# Designing a minibinder against ribonuclease HII

The target was ribonuclease HII from the Terrabacteria group.

Target sequence: MECKNEYEKKYTKEGYTKILGIDEAGRGPLAGPLVVAGVCFPKGYAHAEIYDSKKISEKKREELFDVIKNDAQYYDIIIVDIEEIDKLNIYQATKKAMMQIANDAEDIEVVLSDAMPFTLSNMIVEPIVKGDQKSVSIAAASILAKVTRDRIMNMYDEKYPEYGFKNHKGYPTKQHLAALEKYGVLDIHRKSYGPVARLRQLKFDI

Starting minibinder sequence: MTEEMKIQFEKFLDDFEDNRDDLGFDEEDAEIFAEVSAEIIMNNPDVKNSEEFKKLFKKKMKEEKKKRKQ

Predicted complex (target, then binder):
């Protein structure tokens, strides 16, 4: 319920005005993309509902998605496909996408990342553990990433209704593992993740 | 444990909490998620005792679950 923008206030007091918050969604799922988002708000921006993202219903997140897009000076969303995740690994794919968002965002002076350390020229980068609870910019980025990813997974539920993607969004649940065993691995499954890799190994050994 | 390992550990705990609340995962789902997430993190070459890491991760997940009971 409280507005949490103390990091934004800190850097504004130090004379910086272009502060970008970055967060991702979808590191843990067995299927679907990783989504990374960045948000830069006007100086002094605050919004009480954005801070409490963990208690926000799906309907409220969809509403705040529109609010953030209208209120931001700048936002960007990168969808990292399964091939990139499998090529790099989830940690490096996340880091690469966050660095890309920061580099693509012209005139950014400070980056607040949700727990992802990296270095860029001519920008301050501050990784904040639990940044979505401490920075309105990171919290907004979290909402953009989550909503975007959930929409993609709902689309996959329509295409592959037997897997239950609307229920688990690709996470490794009993329902998802059962569907993998019964119906097999899809192109949207992350082939480098253990449960998927083990099923592919058994299939090819025949 | 390196600082990057600690950061990864905390991010996976946060990810689980957000998605358990959002998607209503039951106890079996939480255990499956904990095992798979620990496995993903264990691909880091600095983890010397994978069973010890899995136990720590599962313990933290159970602690977070208790915090959410009424």
């Amino acid at each position: 319920m409280e507005c949490k923008n103390e990091y934004e206030k800190k850097y504004t007091k130090e004379g910086y005005t272009k502060i970008l918050g970055i967060d991702e969604a979808g590191r843990g799922p067995l299927a679907g993309p990783l989504v990374v988002a960045g948000v830069c708000f006007p100086k002094g921006y605050a919004h009480a509902e954005i801070y409490d993202s963990k208690k926000i219903s799906e309907k409220k997140r969809e509403e705040l998605f529109d609010v953030i897009k209208n209120d931001a000076q700048y936002y960007d969303i990168i969808i990292v496909d399964i091939e990139e995740i499998d090529k790099l690994n989830i940690y490096q794919a996340t880091k690469k996408a966050m660095m890309q968002i920061a580099n693509d965002a012209e005139d950014i002076e400070v980056v607040l990342s949700d727990a992802m350390p990296f270095t860029l020229s001519n920008m301050i980068v501050e990784p904040i553990v639990k940044g979505d609870q401490k920075s309105v910019s990171i919290a907004a980025a979290s909402i953009l990433a989550k909503v975007t990813r959930d929409r993609i997974m709902n689309m996959y539920d329509e295409k592959y209704p037997e897997y239950g993607f609307k229920n688990h969004k690709g996470y490794p649940t009993k329902q998802h593992l059962a569907a993998l065993e019964k119906y097999g691995v899809l192109d949207i499954h992350r082939k480098s993740y253990g449960p998927v890799a083990r099923l592919r190994q058994l299939k090819f050994d025949i | 444990m390196t600082e990057e390992m600690k950061i990864q550990f905390e991010k996976f705990l946060d990810d689980f909490e957000d998605n358990r609340d959002d998607l209503g995962f039951d106890e079996e789902d939480a255990e499956i998620f904990a095992e798979v997430s620990a496995e993903i993190i264990m691909n880091n070459p600095d983890v010397k005792n994978s069973e010890e890491f899995k136990k720590l991760f599962k313990k933290k997940m159970k602690e977070e679950k208790k915090k959410r009971k009424q």

All structures and binding effects described here were computed, and none was observed in an experiment.

## Along the binder's first two helices

Ile32Leu was predicted to weaken binding greatly. In the starting design, Ile32 on the binder's second helix rested against target Pro172, Lys174 and Leu177. The variant could not be placed on the target with confidence, so its contacts were unknown. Leucine is as large as isoleucine but branches farther from the backbone, which suggested that shape mattered here.

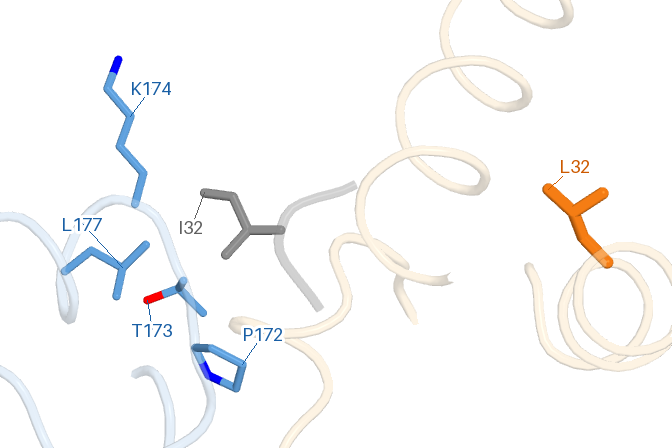
Ile32Leu, laid onto the earlier pose near target Pro172, Lys174 and Leu177, with the old side chain gray, the new one orange and target residues blue. These views use one predicted model apiece and draw its polar contacts as dashes; the description keeps to bonds found in a majority of the models.

Asp15Glu/Asn44Ser/Pro45Phe/Lys60Phe was a far better predicted binder and became the best design so far. On the first helix, the longer Glu15 kept aspartate's hydrogen bond to target Tyr171 and also reached the backbone of target Gly26, Arg27 and Gly28. On the second, Phe45 packed against target Tyr91, where proline had made no lasting contact. Ser44 only grazed the target, and Phe60, on the third helix, stayed clear of it. The gain could not be assigned to any one mutation.

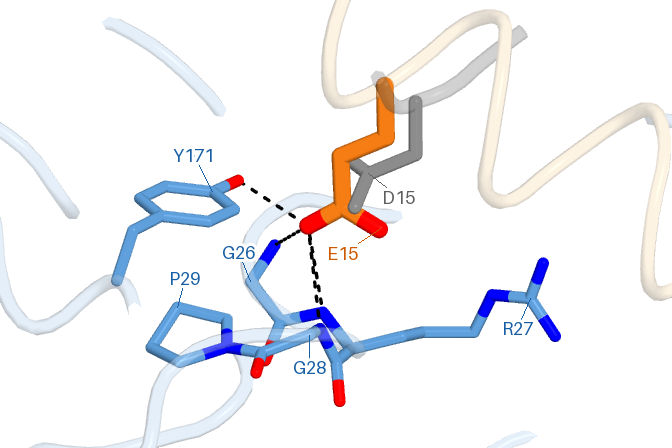
Asp15Glu beside target Gly26, Arg27, Gly28 and Tyr171.

Glu28Gln left predicted affinity about the same and was not kept. Both side chains lay against target Lys174, so the negative charge at this second-helix position appeared dispensable.

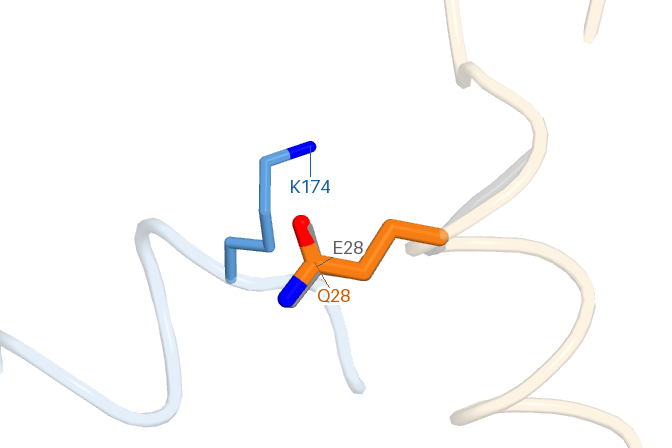
Glu28Gln next to target Lys174.

With Phe12Trp/Glu15Leu/Asp29Thr/Ser44Tyr, predicted affinity fell sharply. Leu15 still touched target Arg27, but a hydrocarbon side chain could not replace glutamate's hydrogen bonds. Thr29 lost the salt bridge and backbone hydrogen bond that aspartate had made to target Lys174. Trp12 packed on target Arg27 and Gly28 as phenylalanine had, while Tyr44 settled against target Asn89, Ile90 and Tyr193. The polar losses may have outweighed that added packing.

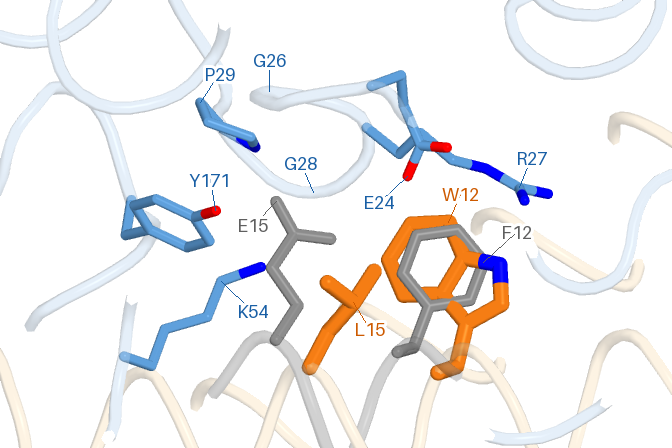
Glu15Leu and Phe12Trp near target Arg27, Gly28 and Tyr171.

Asp18Phe/Asn19Glu/Asp22Glu/Phe45Leu was a poorer predicted binder. Phe18 removed a repulsion with target Asp132 and packed on target Lys54, Arg61 and Lys146. Glu19, however, traded asparagine's hydrogen bonds to target Lys146 and Tyr171 for a salt bridge to Lys146. Glu22 kept the salt bridge to target Arg61 but approached the acidic Glu58 and Asp150, and Leu45 still met target Tyr91. The new repulsion and the lost bond to tyrosine were both plausible costs.

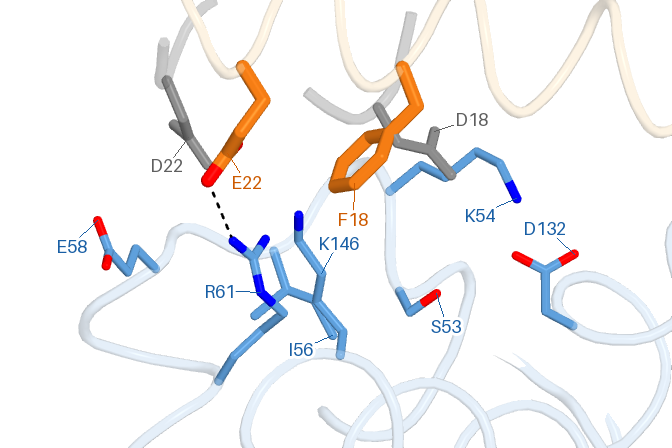
Asp18Phe and Asp22Glu among target Lys54, Glu58, Arg61, Asp132 and Lys146.

Ile40Trp was predicted to bind more weakly. Isoleucine, on the second helix, had packed against target Tyr193, and tryptophan extended that contact to target Arg27, Ile90 and Tyr91. The extra contacts did not explain the decline, although so large a ring may have fitted awkwardly.

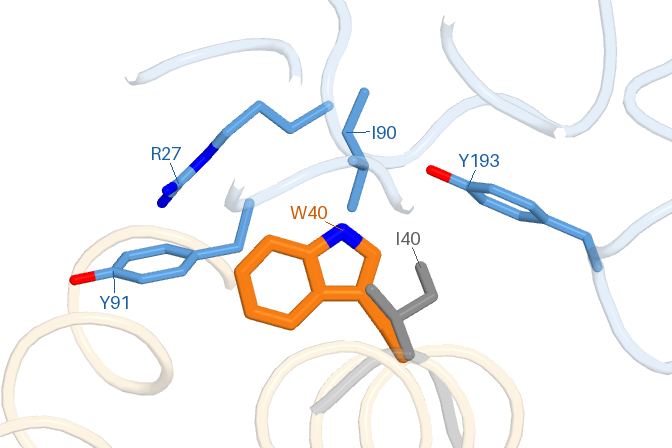
Ile40Trp amid target Arg27, Ile90, Tyr91 and Tyr193.

Predicted affinity also fell with Phe12Arg/Glu15Asp/Phe25Leu/Ser44Asn. Arg12 hydrogen-bonded to the backbone of target Arg27 but brought one positive charge close to another. Asp15 lost glutamate's hydrogen bonds and sat near the acidic target Glu24. In the binder's loop, Phe25 had covered target His168, Tyr171 and Thr173, whereas leucine merely brushed Thr173. Asn44 gained packing on target Asn89 and Tyr91, apparently too little to compensate.

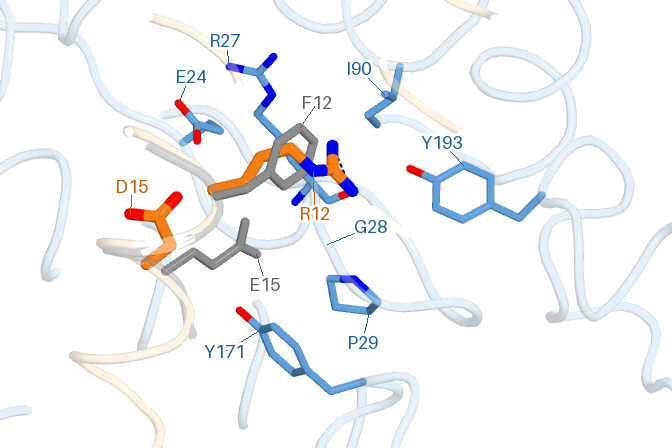
Glu15Asp and Phe12Arg near target Glu24, Arg27 and Tyr171.

Gln8Ala/Leu23Trp/Val36Ser/Ile40His was a much poorer predicted binder. Ala8 gave up glutamine's hydrogen bonds to target Arg27 and the Ala115 backbone. Trp23, at the end of the first helix, contacted target Tyr171 instead of His168 and Lys169. The small, polar Ser36 kept target Pro172 but lost Pro195, while His40 retained target Tyr193 and added Ile90. Weakening several separate attachment points probably added up.

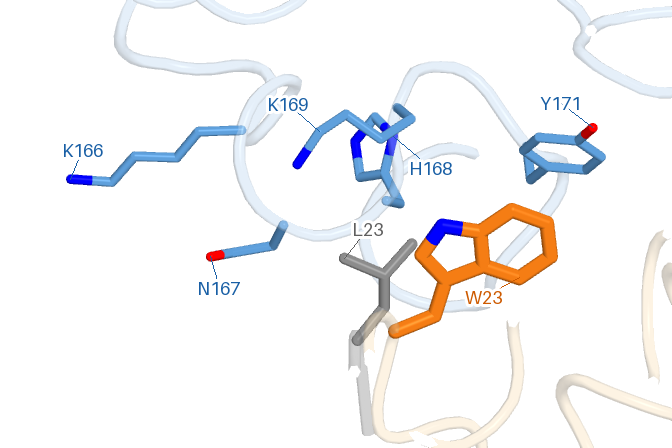
Leu23Trp beside target His168, Lys169 and Tyr171.

## Polar and charged positions and their neighbors

Asn19Trp was predicted to weaken binding. Tryptophan still lay against target Tyr171 but lost asparagine's hydrogen bonds to that residue and to target Lys146. A compact amide seemed to suit these polar partners better than a bulky ring.

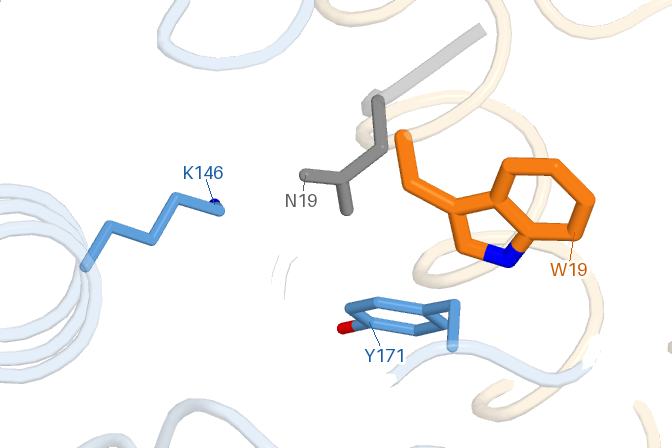
Asn19Trp with target Lys146 and Tyr171.

Glu51Lys made no appreciable difference to predicted binding and was not adopted. Neither residue at this third-helix position made lasting contact with the target, which probably explained why reversing the charge was tolerated.

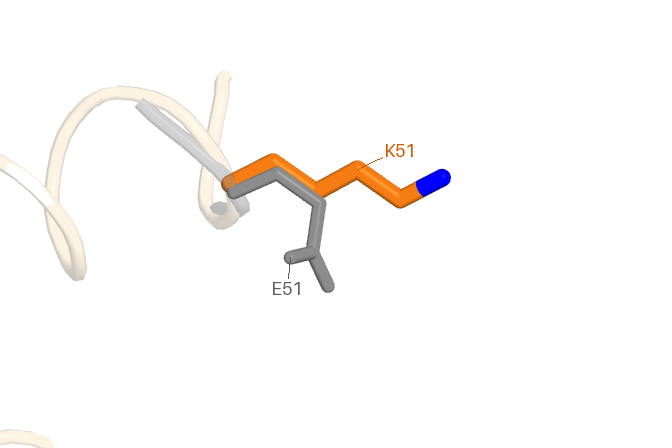
Glu51Lys, with no target residue close enough to be drawn.

Asp22Ala/Asp26Thr/Ile32Val/Ile40Asp was predicted to bind far more weakly. Ala22 lost the salt bridge to target Arg61, and Thr26, in the loop, lost the one to target Lys174. The shorter Val32 still touched target Pro172 and Leu177 but no longer Lys174. Asp40 paired with target Arg27 and touched Ile90, yet left Tyr193. The new ion pair evidently did not offset the combined losses.

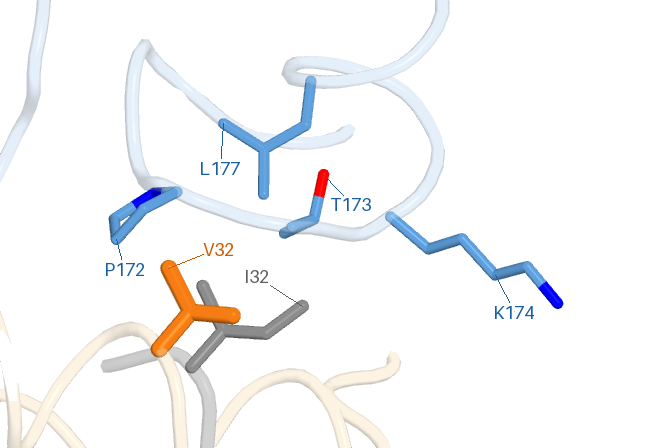
Ile32Val facing target Pro172, Thr173, Lys174 and Leu177.

Glu15Asp alone left predicted affinity essentially unchanged, and glutamate was retained. The shorter side chain lost the hydrogen bonds to target Tyr171 and the Gly26 to Gly28 backbone, and lay near target Glu24. Those bonds therefore seemed less valuable than they looked. This reversal also suggested that the earlier large gain owed more to the mutations at binder positions 44, 45 and 60, singly or together.

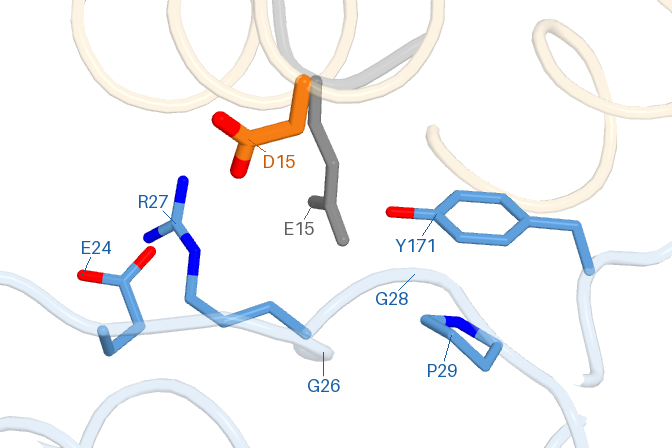
Glu15Asp near target Glu24, Gly26, Arg27, Gly28 and Tyr171.

Asp22Val lowered predicted affinity. Valine could not form the salt bridge to target Arg61 and found no other steady partner, while the neighboring binder Leu23 lost touch with target His168. This single mutation supported a real role for the ion pair, though valine's poor fit in helices may also have contributed.

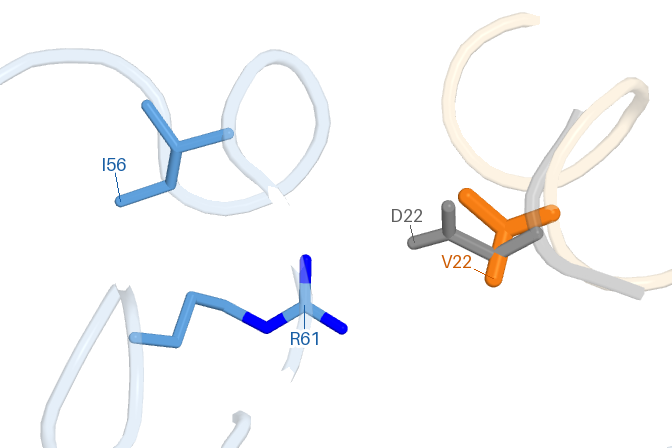
Asp22Val near target Ile56 and Arg61.

Glu15Gln was neither a better nor a poorer predicted binder, and was set aside. Glutamine exchanged glutamate's contacts for hydrogen bonds to the side chain and backbone of target Glu24. An amide can donate hydrogen bonds to an acid, so one polar arrangement may simply have substituted for another.

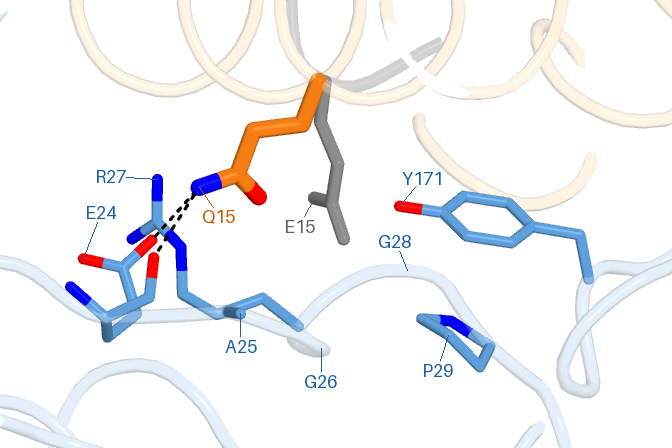
Glu15Gln beside target Glu24, Gly26, Arg27 and Tyr171.

For Ile7Val/Glu15Ala/Leu23Ile/Glu28Leu, predicted affinity dropped steeply. Val7 and Leu28 preserved packing on target Val129 and Lys174, respectively. Ala15 made no hydrogen bonds and scarcely reached target Tyr171. Ile23 kept target His168 but exchanged Lys169 for Tyr171, and binder Phe25 lost its own contact with His168. Since Asp15 had shed the same hydrogen bonds without penalty, their loss alone was an unlikely explanation, and disturbed packing may have mattered.

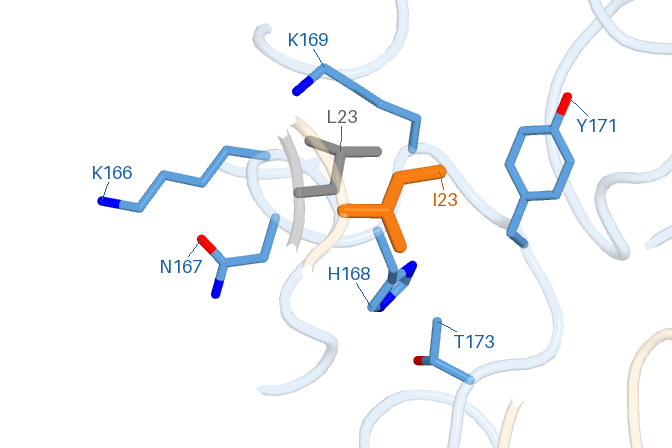
Leu23Ile near target His168, Lys169 and Tyr171.

## Facing the target's Arg27 and Tyr171 loops

Glu15Asp/Asp29Asn/Phe33Leu/Glu39Gln was predicted to weaken binding substantially. Asp15 held on to target Tyr171 but not the Gly26 to Gly28 backbone. On the second helix, the neutral Asn29 and Gln39 gave up salt bridges to target Lys174 and Arg198, respectively. Leu33 kept target Tyr171 and Pro172 but lost Gly28, and binder Asn19 came away from Tyr171. Because Glu15Asp alone had been neutral, the other mutations were the likelier causes.

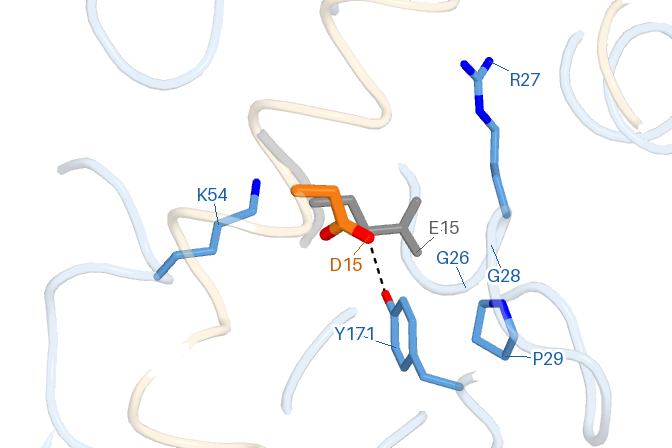
Glu15Asp with target Gly26, Arg27, Gly28 and Tyr171.

Phe12Asp was predicted to strengthen binding and became the best design so far. Phenylalanine, on the first helix, had packed against target Arg27 and Gly28. Aspartate stayed against Arg27 and formed a salt bridge with it, despite lying near target Glu24, and binder Phe16 gained contact with target Tyr171. Complementing the arginine's charge probably helped, consistent with the poorer predictions for the variants containing Trp12 or Arg12.

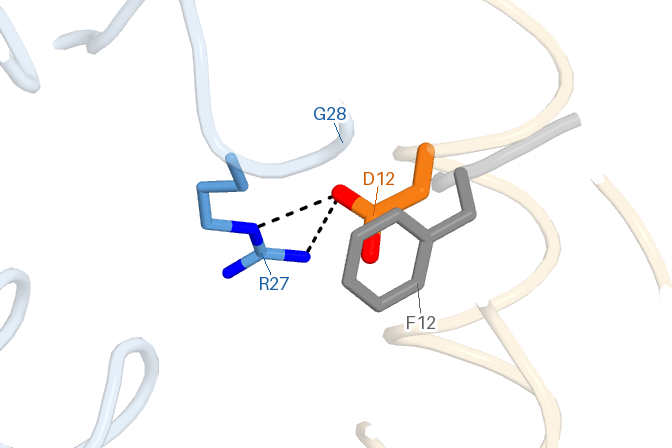
Phe12Asp next to target Arg27 and Gly28.

Gln8Val/Leu23Phe/Glu28Asp/Ile40Gln, built on that design, was predicted to bind more weakly and was dropped. Val8 kept its backbone hydrogen bond to target Arg27 and its packing on Tyr91, but lacked glutamine's side-chain bonds to target Arg27 and Ala115. Phe23 lost target His168, while Gln40 stayed against Tyr193. Asp28 gained a salt bridge to target Lys174 as binder Asp29 lost its own, suggesting an exchange with little net benefit.

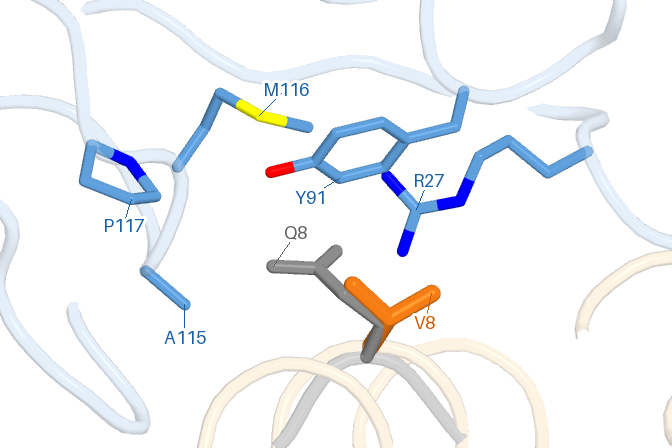
Gln8Val near target Arg27, Tyr91 and Ala115.

## The interface as a whole

The best design overall carried Phe12Asp/Asp15Glu/Asn44Ser/Pro45Phe/Lys60Phe. It was a far better predicted binder than the starting design, and its interface was modelled with confidence.

Final sequence: MTEEMKIQFEKDLDEFEDNRDDLGFDEEDAEIFAEVSAEIIMNSFDVKNSEEFKKLFKKFMKEEKKKRKQ

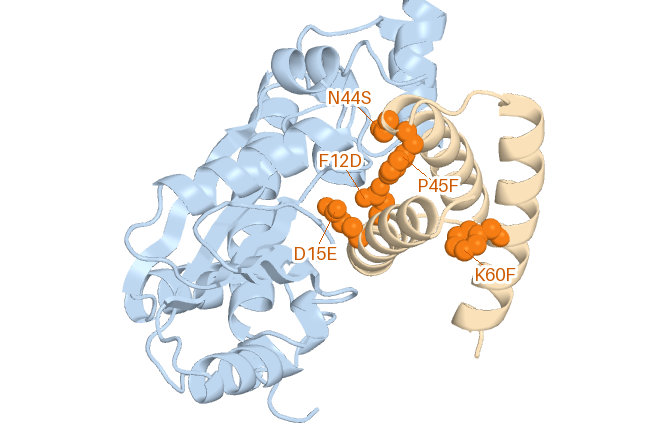
The final complex, with the target pale blue, the binder pale orange and the side chains that differ from the start as orange spheres.

On the binder's first helix, the predictions favored well-matched polar groups. Single mutations supported Asp12 opposite target Arg27, Asn19 at target Lys146 and Tyr171, and Asp22 opposite target Arg61. Gln8 added hydrogen bonds, and Lys11, never varied, paired with target Asp23, Glu24 and Asp114. Binder position 15 accepted glutamate, aspartate or glutamine, while nonpolar residues there appeared only in much poorer predicted binders.

From the end of that helix onward, the predictions favored closely fitting hydrophobic residues bordered by acids. Isoleucine was preferred at binder position 32, against target Pro172, Lys174 and Leu177, and at 40, against target Tyr193. Evidence was less direct for Leu23, Phe25, Phe33 and Val36 along the target's His168 to Thr173 stretch, and for Phe45 on target Tyr91. The same was true of Asp26 and Asp29 at target Lys174, and Glu39 at target Arg198.

The predictions argued against bulky rings at binder positions 19 and 40, reshaping Ile32, removing the acid at 22 and, more tentatively, placing a positive charge at 12. Around this target, matching charge and shape appeared to count for more than adding contacts.